The binder covers a surface near the N-terminus of a PaaI family thioesterase from Novosphingobium, made up of an exposed strand, the loop after it and a neighboring patch of aromatic and charged side chains.

Target: METLKLDSPQGAGWRRINETPAGYGRTMPPIFARKTDAGAECWVVPDESSSNYQGLVHGAFLASLGEQVLYLPLALHERMGVGGGTLTVDFAMQYLAGAALGVPLVGEVECIRETGRLAFIRGTLRQDGEAVMGFTATLRKLKSRTPPGTVSENG

The starting design is a 65-residue minibinder that meets this surface with two helices and a strand.

Starting binder: MSEQQEHDVMLLRIFVMILLSKAKRKGITSIRPEIDPEKVRVDITVQTEEEKELVLSTYRRFFYG

Computed backbone of the complex, before any changes:
């Protein structure tokens, strides 16, 4: 019998990505993300606001989570350029299994190919090791200094 | 409590939920986590070396990759 004393280490690299004061992402539970060698990893615990009629996580919540994390492999690897953002050109997802409320969802996202103006993204959302969604996307990298009204809600 | 401290406490809660989910799949019910939000710390009582290894490996993976 032993008691382990563990902290949340400084410099672990986790960031809350949906902390924007206004907009859609603010209505979701906290989404935390960090850099990985392959791209990015994110976590969220869906709550009752994420529910469908059957008491499972709504498919729209899963789609929103997937779309919001697409830029992370670029942003966390400093590949977006100064003052740049991204525009989602396409986002395709496959709903693979139902997801439970109150159970952590993990997303793993990577940039599988990058050109001068485009990035090709792939990822999965999992719960308890089971894939609940797979997704792919194409992002256009922007160099605009104008605040983007049409880009995804990301930090 | 600062916004950064709130985020760190939320990360500890996510870690604990992941840990308990893994423990449940292994039939382990004796792991007892206790979060102290003011100290931004979690105390986890374990009974066996298997439980200790599960806690430490989960902690390393979650916080250190």
């Amino acid at each position: 019998m032993e008691t382990l004393k563990l902290d949340s280490p400084q410099g672990a690299g986790w960031r809350r990505i949906n902390e924007t004061p206004a907009g859609y992402g603010r209505t979701m539970p906290p989404i935390f993300a960090r850099k990985t060698d392959a791209g990015a990893e994110c976590w969220v615990v869906p709550d009752e606001s994420s529910s469908n009629y059957q008491g499972l996580v709504h498919g729209a919540f899963l789609a929103s989570l997937g779309e919001q994390v697409l830029y992370l492999p670029l942003a966390l690897h400093e590949r977006m350029g100064v003052g740049g953002g991204t525009l989602t050109v396409d986002f395709a997802m496959q709903y693979l299994a139902g997801a439970a409320l109150g159970v952590p969802l993990v997303g793993e996202v990577e940039c599988i190919r990058e050109t001068g103006r485009l990035a090709f993204i792939r990822g999965t959302l999992r719960q308890d090791g089971e894939a609940v969604m797979g997704f792919t996307a194409t992002l256009r990298k922007l160099k605009s200094r104008t605040p983007p009204g049409t880009v995804s809600e990301n930090g | 409590m600062s916004e950064q401290q709130e985020h760190d406490v939320m990360l500890l809660r996510i870690f604990v939920m992941i840990l308990l989910s893994k423990a449940k799949r292994k039939g382990i019910t004796s792991i007892r986590p206790e979060i102290d939000p003011e100290k931004v710390r979690v105390d986890i009582t374990v009974q066996t070396e298997e439980e200790k290894e599960l806690v430490l490996s989960t902690y390393r993976r979650f916080f250190y990759g």

All structures and binding effects described here are computed, and none has been measured. Each step mutates the current lead, initially the starting design, and is compared with it.

## Step 1: Arg25 and Asp43

Problem: What does R25M/D43S do to the binder's first helix and strand?

Solution: Predicted binding is reduced. Arg25 hydrogen-bonds to the backbone of target Asp128, which methionine's side chain cannot do. Asp43 rests against target Thr3, while serine only grazes that strand. Either loss could be responsible.

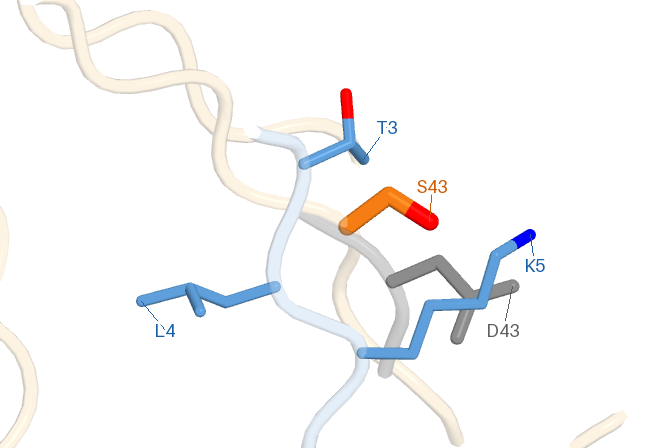
D43S beside target Thr3, Leu4 and Lys5, with the old side chain gray, the new one orange and the target blue. Here and below, any dashes link polar atoms that lie close in one sampled model; the text counts only contacts that most of the models share.

## Step 2: Glu3 and Asp43

Problem: How does E3L/D43E, removing one acid and lengthening another, fare?

Solution: It is predicted to bind more tightly and becomes the current lead. Glu3, in the first helix, sits near target Glu19; leucine removes that like-charge pairing without making a steady contact. Position 43 trades target Thr3 for Lys5, a suitable neighbor for an acid, and binder Arg41 no longer crowds that lysine. Either mutation may supply the gain.

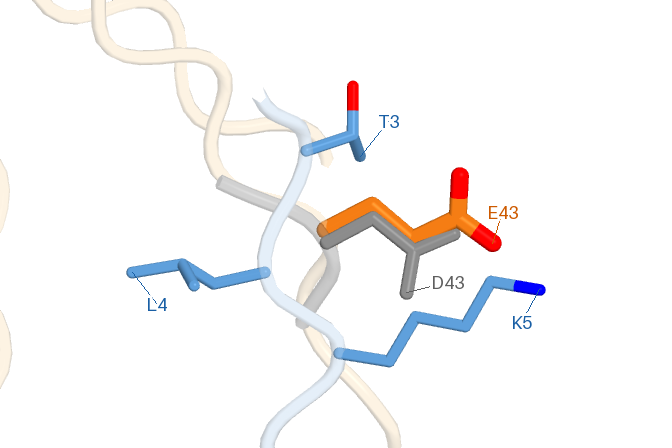
D43E with target Thr3, Leu4 and Lys5.

## Step 3: His7

Problem: Can H7F put a different ring in the first helix?

Solution: It ranks far worse. His7 lies against target Arg16 and Phe32, but the mutant cannot be placed reliably. Phenylalanine is larger and lacks histidine's polar nitrogens, which may matter beside a charged residue.

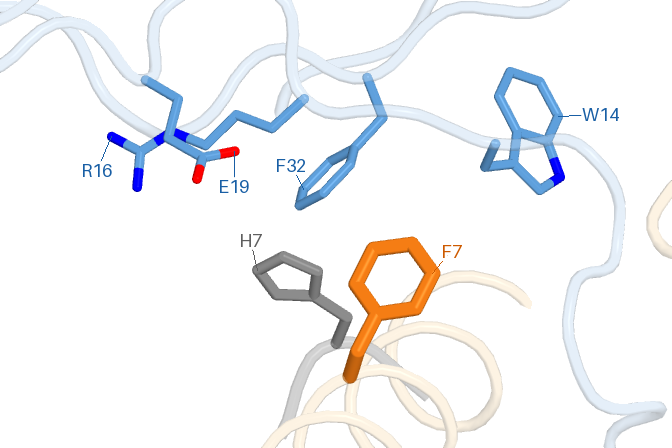
H7F with target Trp14, Arg16, Glu19 and Phe32.

## Step 4: Leu11 and Arg61

Problem: What follows from L11A/R61V, one mutation in each helix?

Solution: Predicted binding falls sharply, and the binder's placement becomes uncertain. Leu11 nestles against target Trp14 and Phe32, where alanine would probably leave a gap. Arg61 makes a backbone hydrogen bond to target Arg34, which helix-averse valine might also disturb.

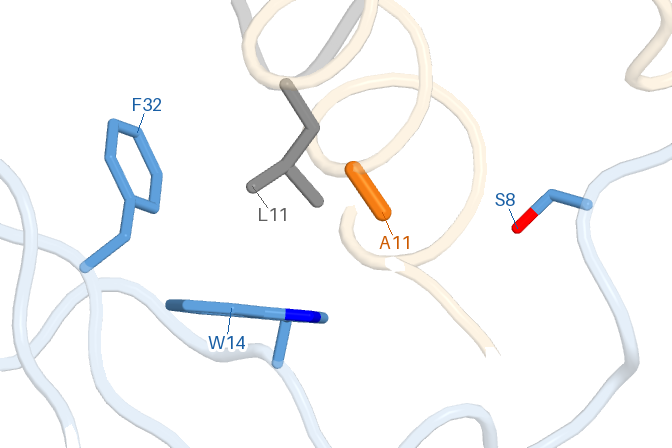
L11A with target Ser8, Trp14 and Phe32.

## Step 5: Lys52

Problem: What does the charge reversal K52E do in the second helix?

Solution: It is expected to reduce affinity. Lys52 touches target Glu2 and Leu4 and forms a salt bridge with Glu2. Glutamate keeps the Leu4 contact but turns attraction into repulsion, the likely cause.

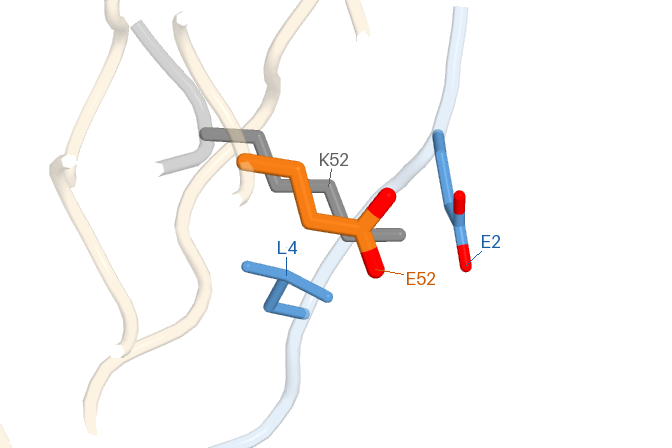
K52E with target Glu2 and Leu4.

## Step 6: Ile14

Problem: How does I14M, exchanging a branched side chain for a flexible one, affect the first helix?

Solution: The design is predicted to bind much more weakly. Methionine keeps isoleucine's contacts with target Phe32 and Trp43 and adds Trp14. However, binder Phe62 loses its contact with Trp43, suggesting that the longer chain unsettles the fit around these rings.

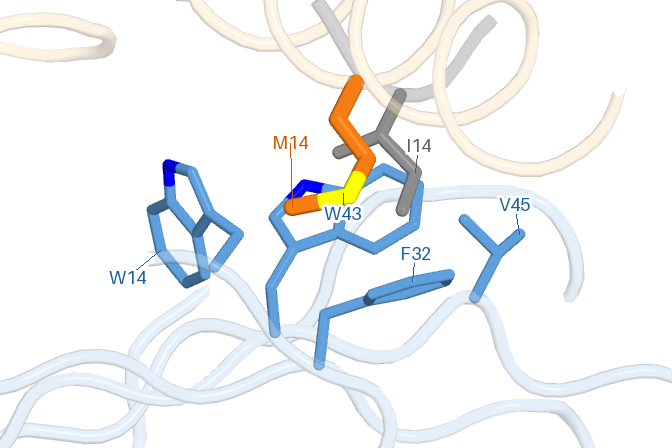
I14M with target Trp14, Phe32 and Trp43.

## Step 7: Phe15 and Phe63

Problem: What comes of adding a hydroxyl to a ring in each helix with F15Y/F63Y?

Solution: Predicted binding is essentially unchanged, and the current lead stays. Position 15 still touches target Leu6. Position 63 keeps target Ser8 and Pro9 and loses Ala12, gaining a hydrogen bond to Ser8 and a backbone one to Arg34. At target Asp7, binder Arg41 gains a salt bridge while Tyr59 loses a hydrogen bond. These trades may cancel.

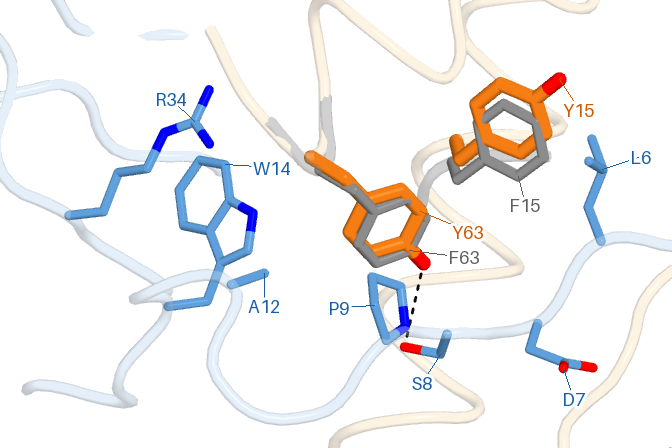
F63Y and F15Y with target Leu6, Ser8, Pro9, Ala12 and Arg34.

## Step 8: Ser21 and Tyr59

Problem: How do the two helices respond to S21L/Y59N?

Solution: This pair ranks much worse. Ser21 hydrogen-bonds to target Asp128, whereas leucine finds no lasting partner. Tyr59 touches target Leu6 and hydrogen-bonds to both the side chain and backbone of Asp7; the shorter asparagine keeps only Leu6. Both lost hydroxyls may contribute.

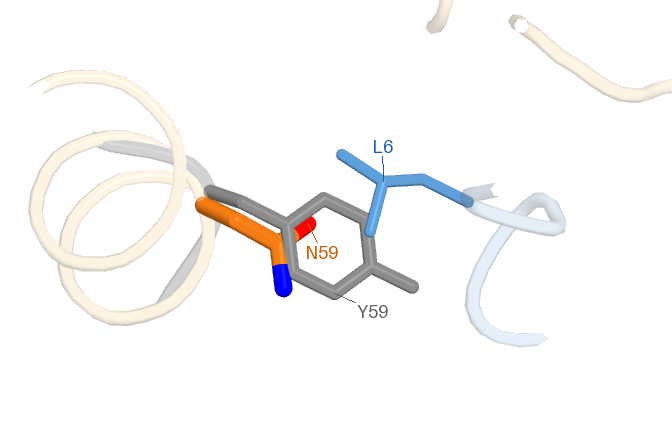
Y59N with target Leu6, the old binder laid onto the new pose.

## Step 9: Glu6 and Gln47

Problem: What happens with E6A/Q47E, in the first helix and the loop after the strand?

Solution: A large loss of affinity is predicted. Position 6 has no steady target contact before or after, and position 47 only brushes target Met1 either way. The contacts do not explain this result.

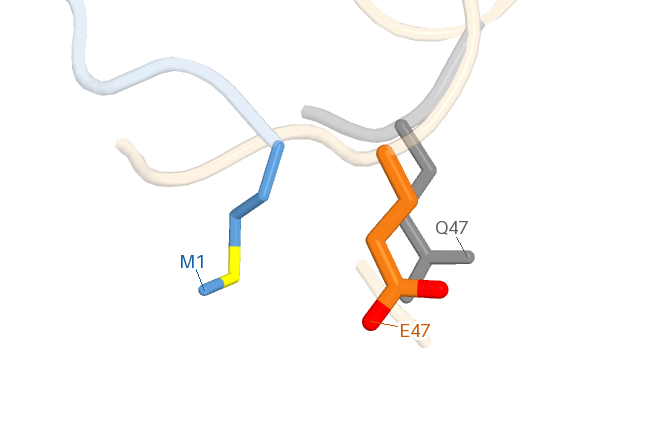
Q47E with target Met1.

## Step 10: Met10 and Leu11

Problem: What if M10S/L11W shrinks one residue of the first helix and enlarges its neighbor?

Solution: Predicted binding is greatly reduced, with no dependable model of the complex. Met10 covers target Pro30 and Phe32, a nonpolar surface ill suited to serine. Tryptophan may be too bulky for Leu11's place against target Trp14 and Phe32, though the two effects cannot be separated.

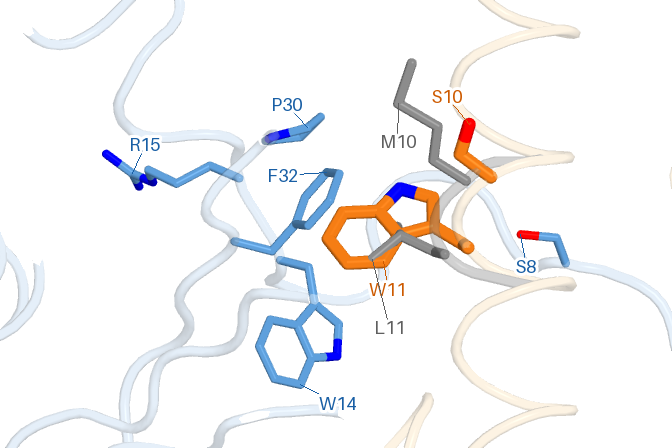
L11W and M10S with target Trp14, Pro30 and Phe32.

## Step 11: Val55 and Leu56

Problem: How does V55A/L56F, redistributing bulk in the second helix, compare?

Solution: Weaker binding is predicted. Both original residues touch target Leu4. Ala55 hardly reaches it, while Phe56 keeps it and extends to target Leu6. Binder Phe15 loses Leu6, so the new ring may displace existing packing.

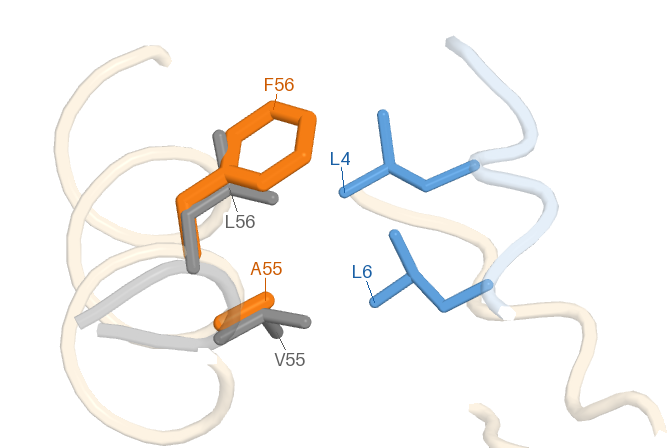
L56F and V55A with target Leu4 and Leu6.

## Step 12: Tyr64

Problem: What does Y64A do at the end of the second helix?

Solution: It ranks worse. Tyr64 lies against target Pro9, whereas alanine merely skims target Arg34. Aromatic rings pair well with proline, and losing this pairing probably accounts for the decline.

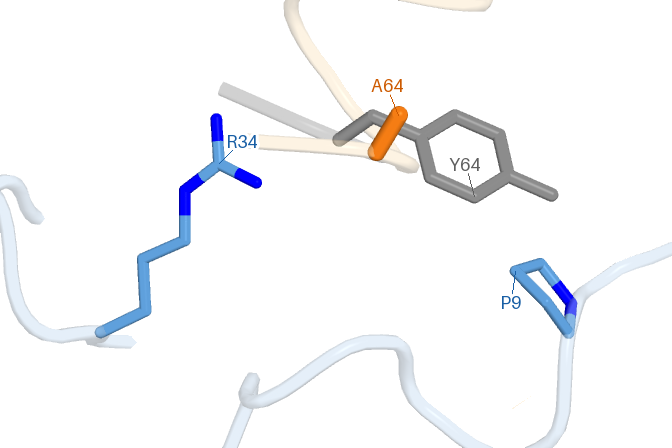
Y64A with target Pro9 and Arg34.

## Step 13: His7 and Phe63

Problem: How do the branched side chains of H7T/F63I compare with rings?

Solution: Affinity is expected to drop steeply, and no convincing bound arrangement emerges. His7 meets target Arg16 and Phe32, while Phe63 spans target Ser8, Pro9 and Ala12. Neither replacement offers a flat face, and both favor helices relatively little; either could be the cause.

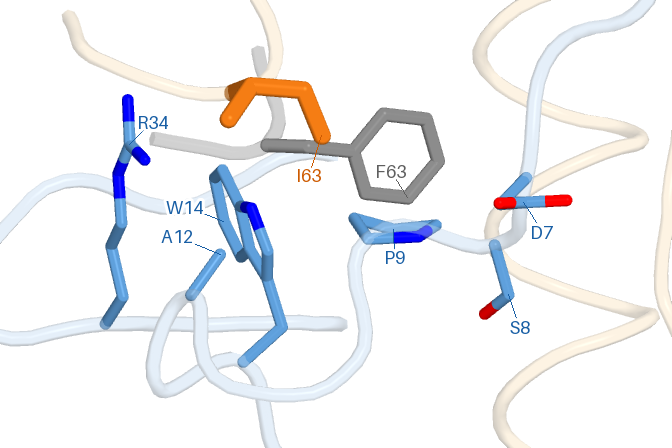
F63I with target Ser8, Pro9 and Ala12.

## Step 14: Val40 and Val42

Problem: What does trimming the binder's strand with V40G/V42A do?

Solution: Predicted binding is improved, and this becomes the current lead. Position 40 stays at the fringe of target Asp7 and Ser8. Ala42 gives up valine's side-chain contact with target Leu6 but keeps the backbone hydrogen bond. Binder Arg41 now leans on target Lys5 despite their like charges. Smaller side chains may let the strands settle together, but the contacts give no clear reason.

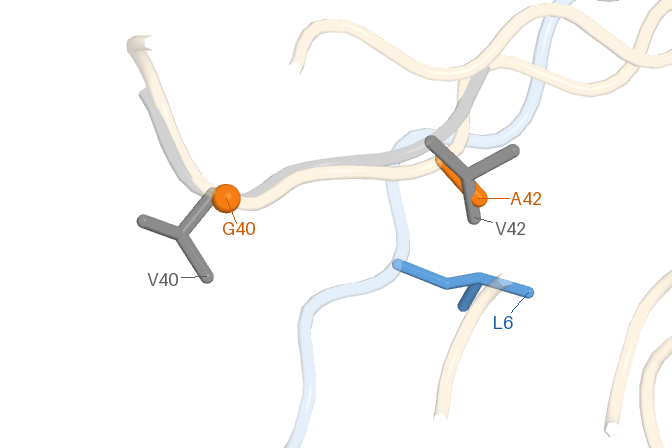
V42A and V40G with target Leu6.

## Step 15: Met17

Problem: What is the effect of shortening a first-helix side chain with M17A?

Solution: It is expected to enhance affinity and is carried into the current lead. Met17 touches target Val45 and Pro104, and alanine keeps only Pro104. Alanine favors helices and may fit this spot with less strain, which could outweigh the lost contact.

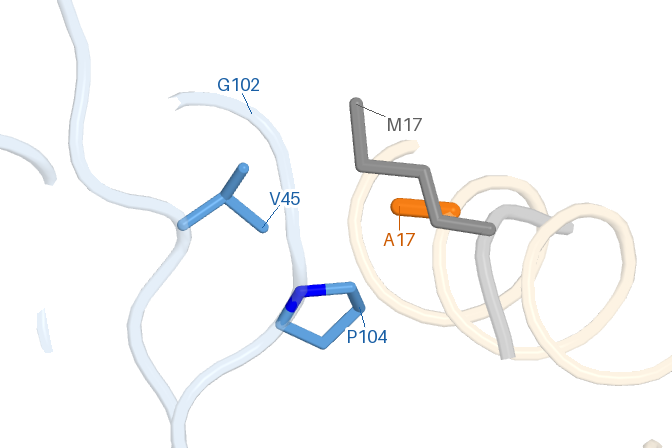
M17A with target Val45 and Pro104.

## Step 16: Phe62 and Phe63

Problem: Can F62L/F63L substitute aliphatic side chains for two rings in the second helix?

Solution: Much weaker binding is predicted. Position 62 keeps its backbone hydrogen bonds to target Trp14 and Arg34 and still touches Trp14, but exchanges Trp43 for Pro9. Position 63 keeps target Pro9 and loses Ser8 and Ala12, and binder Tyr64 slips off Pro9. The leucines apparently cover this surface less well.

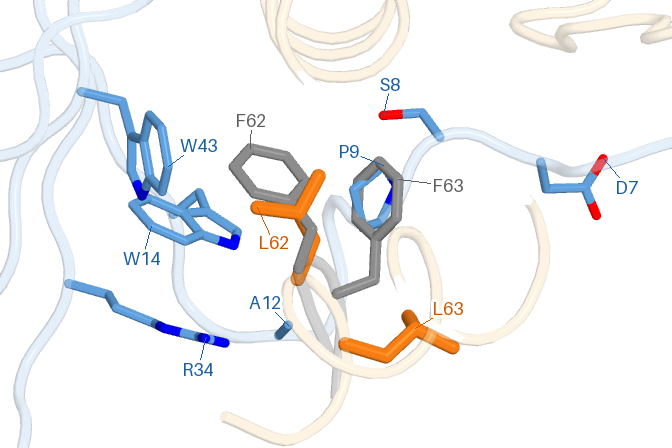
F62L and F63L with target Ser8, Pro9, Ala12, Trp14 and Trp43.

## What this target wants

The best design carries E3L/M17A/V40G/V42A/D43E. It has a confidently modelled interface and ranks far better than the start.

Final binder: MSLQQEHDVMLLRIFVAILLSKAKRKGITSIRPEIDPEKGRAEITVQTEEEKELVLSTYRRFFYG

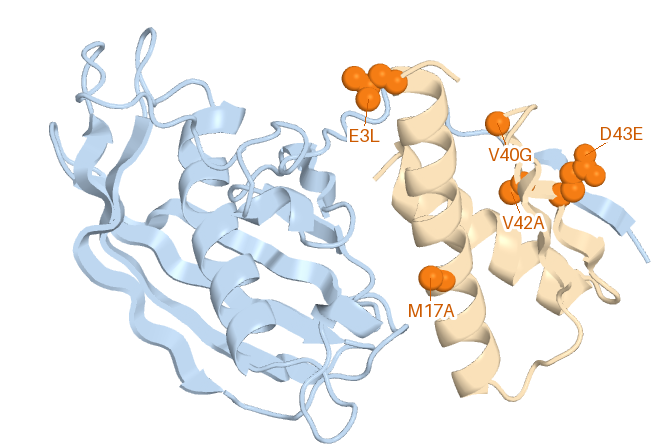
The final complex, with the target pale blue, the binder pale orange and side chains that differ from the start as orange spheres.

The predictions favor a binder strand whose positions 42, 44 and 46 pair through the backbone with target Leu6, Leu4 and Glu2. Around target Trp14, Phe32 and Trp43, they favor closely fitted nonpolar residues: binder Met10, Leu11, Ile14 and Phe62. Binder Val55 and Leu56 cover target Leu4, and rings at 63 and 64 suit target Pro9.

The favored polar residues on the binder are His7 near target Arg16 and Glu19, Lys52 opposite target Glu2, Tyr59 at target Asp7, and Ser21 and Arg25 at target Asp128. Alanine suits binder position 17. Small residues at 40 and 42 are favored as a pair, as are Leu3 and Glu43; as with other paired mutations, their individual shares are unknown.

The predictions argue against placing acids opposite the target's acids, removing the aromatic rings that end the second helix, and reshaping the residues over the target's aromatic patch, even when doing so adds a contact.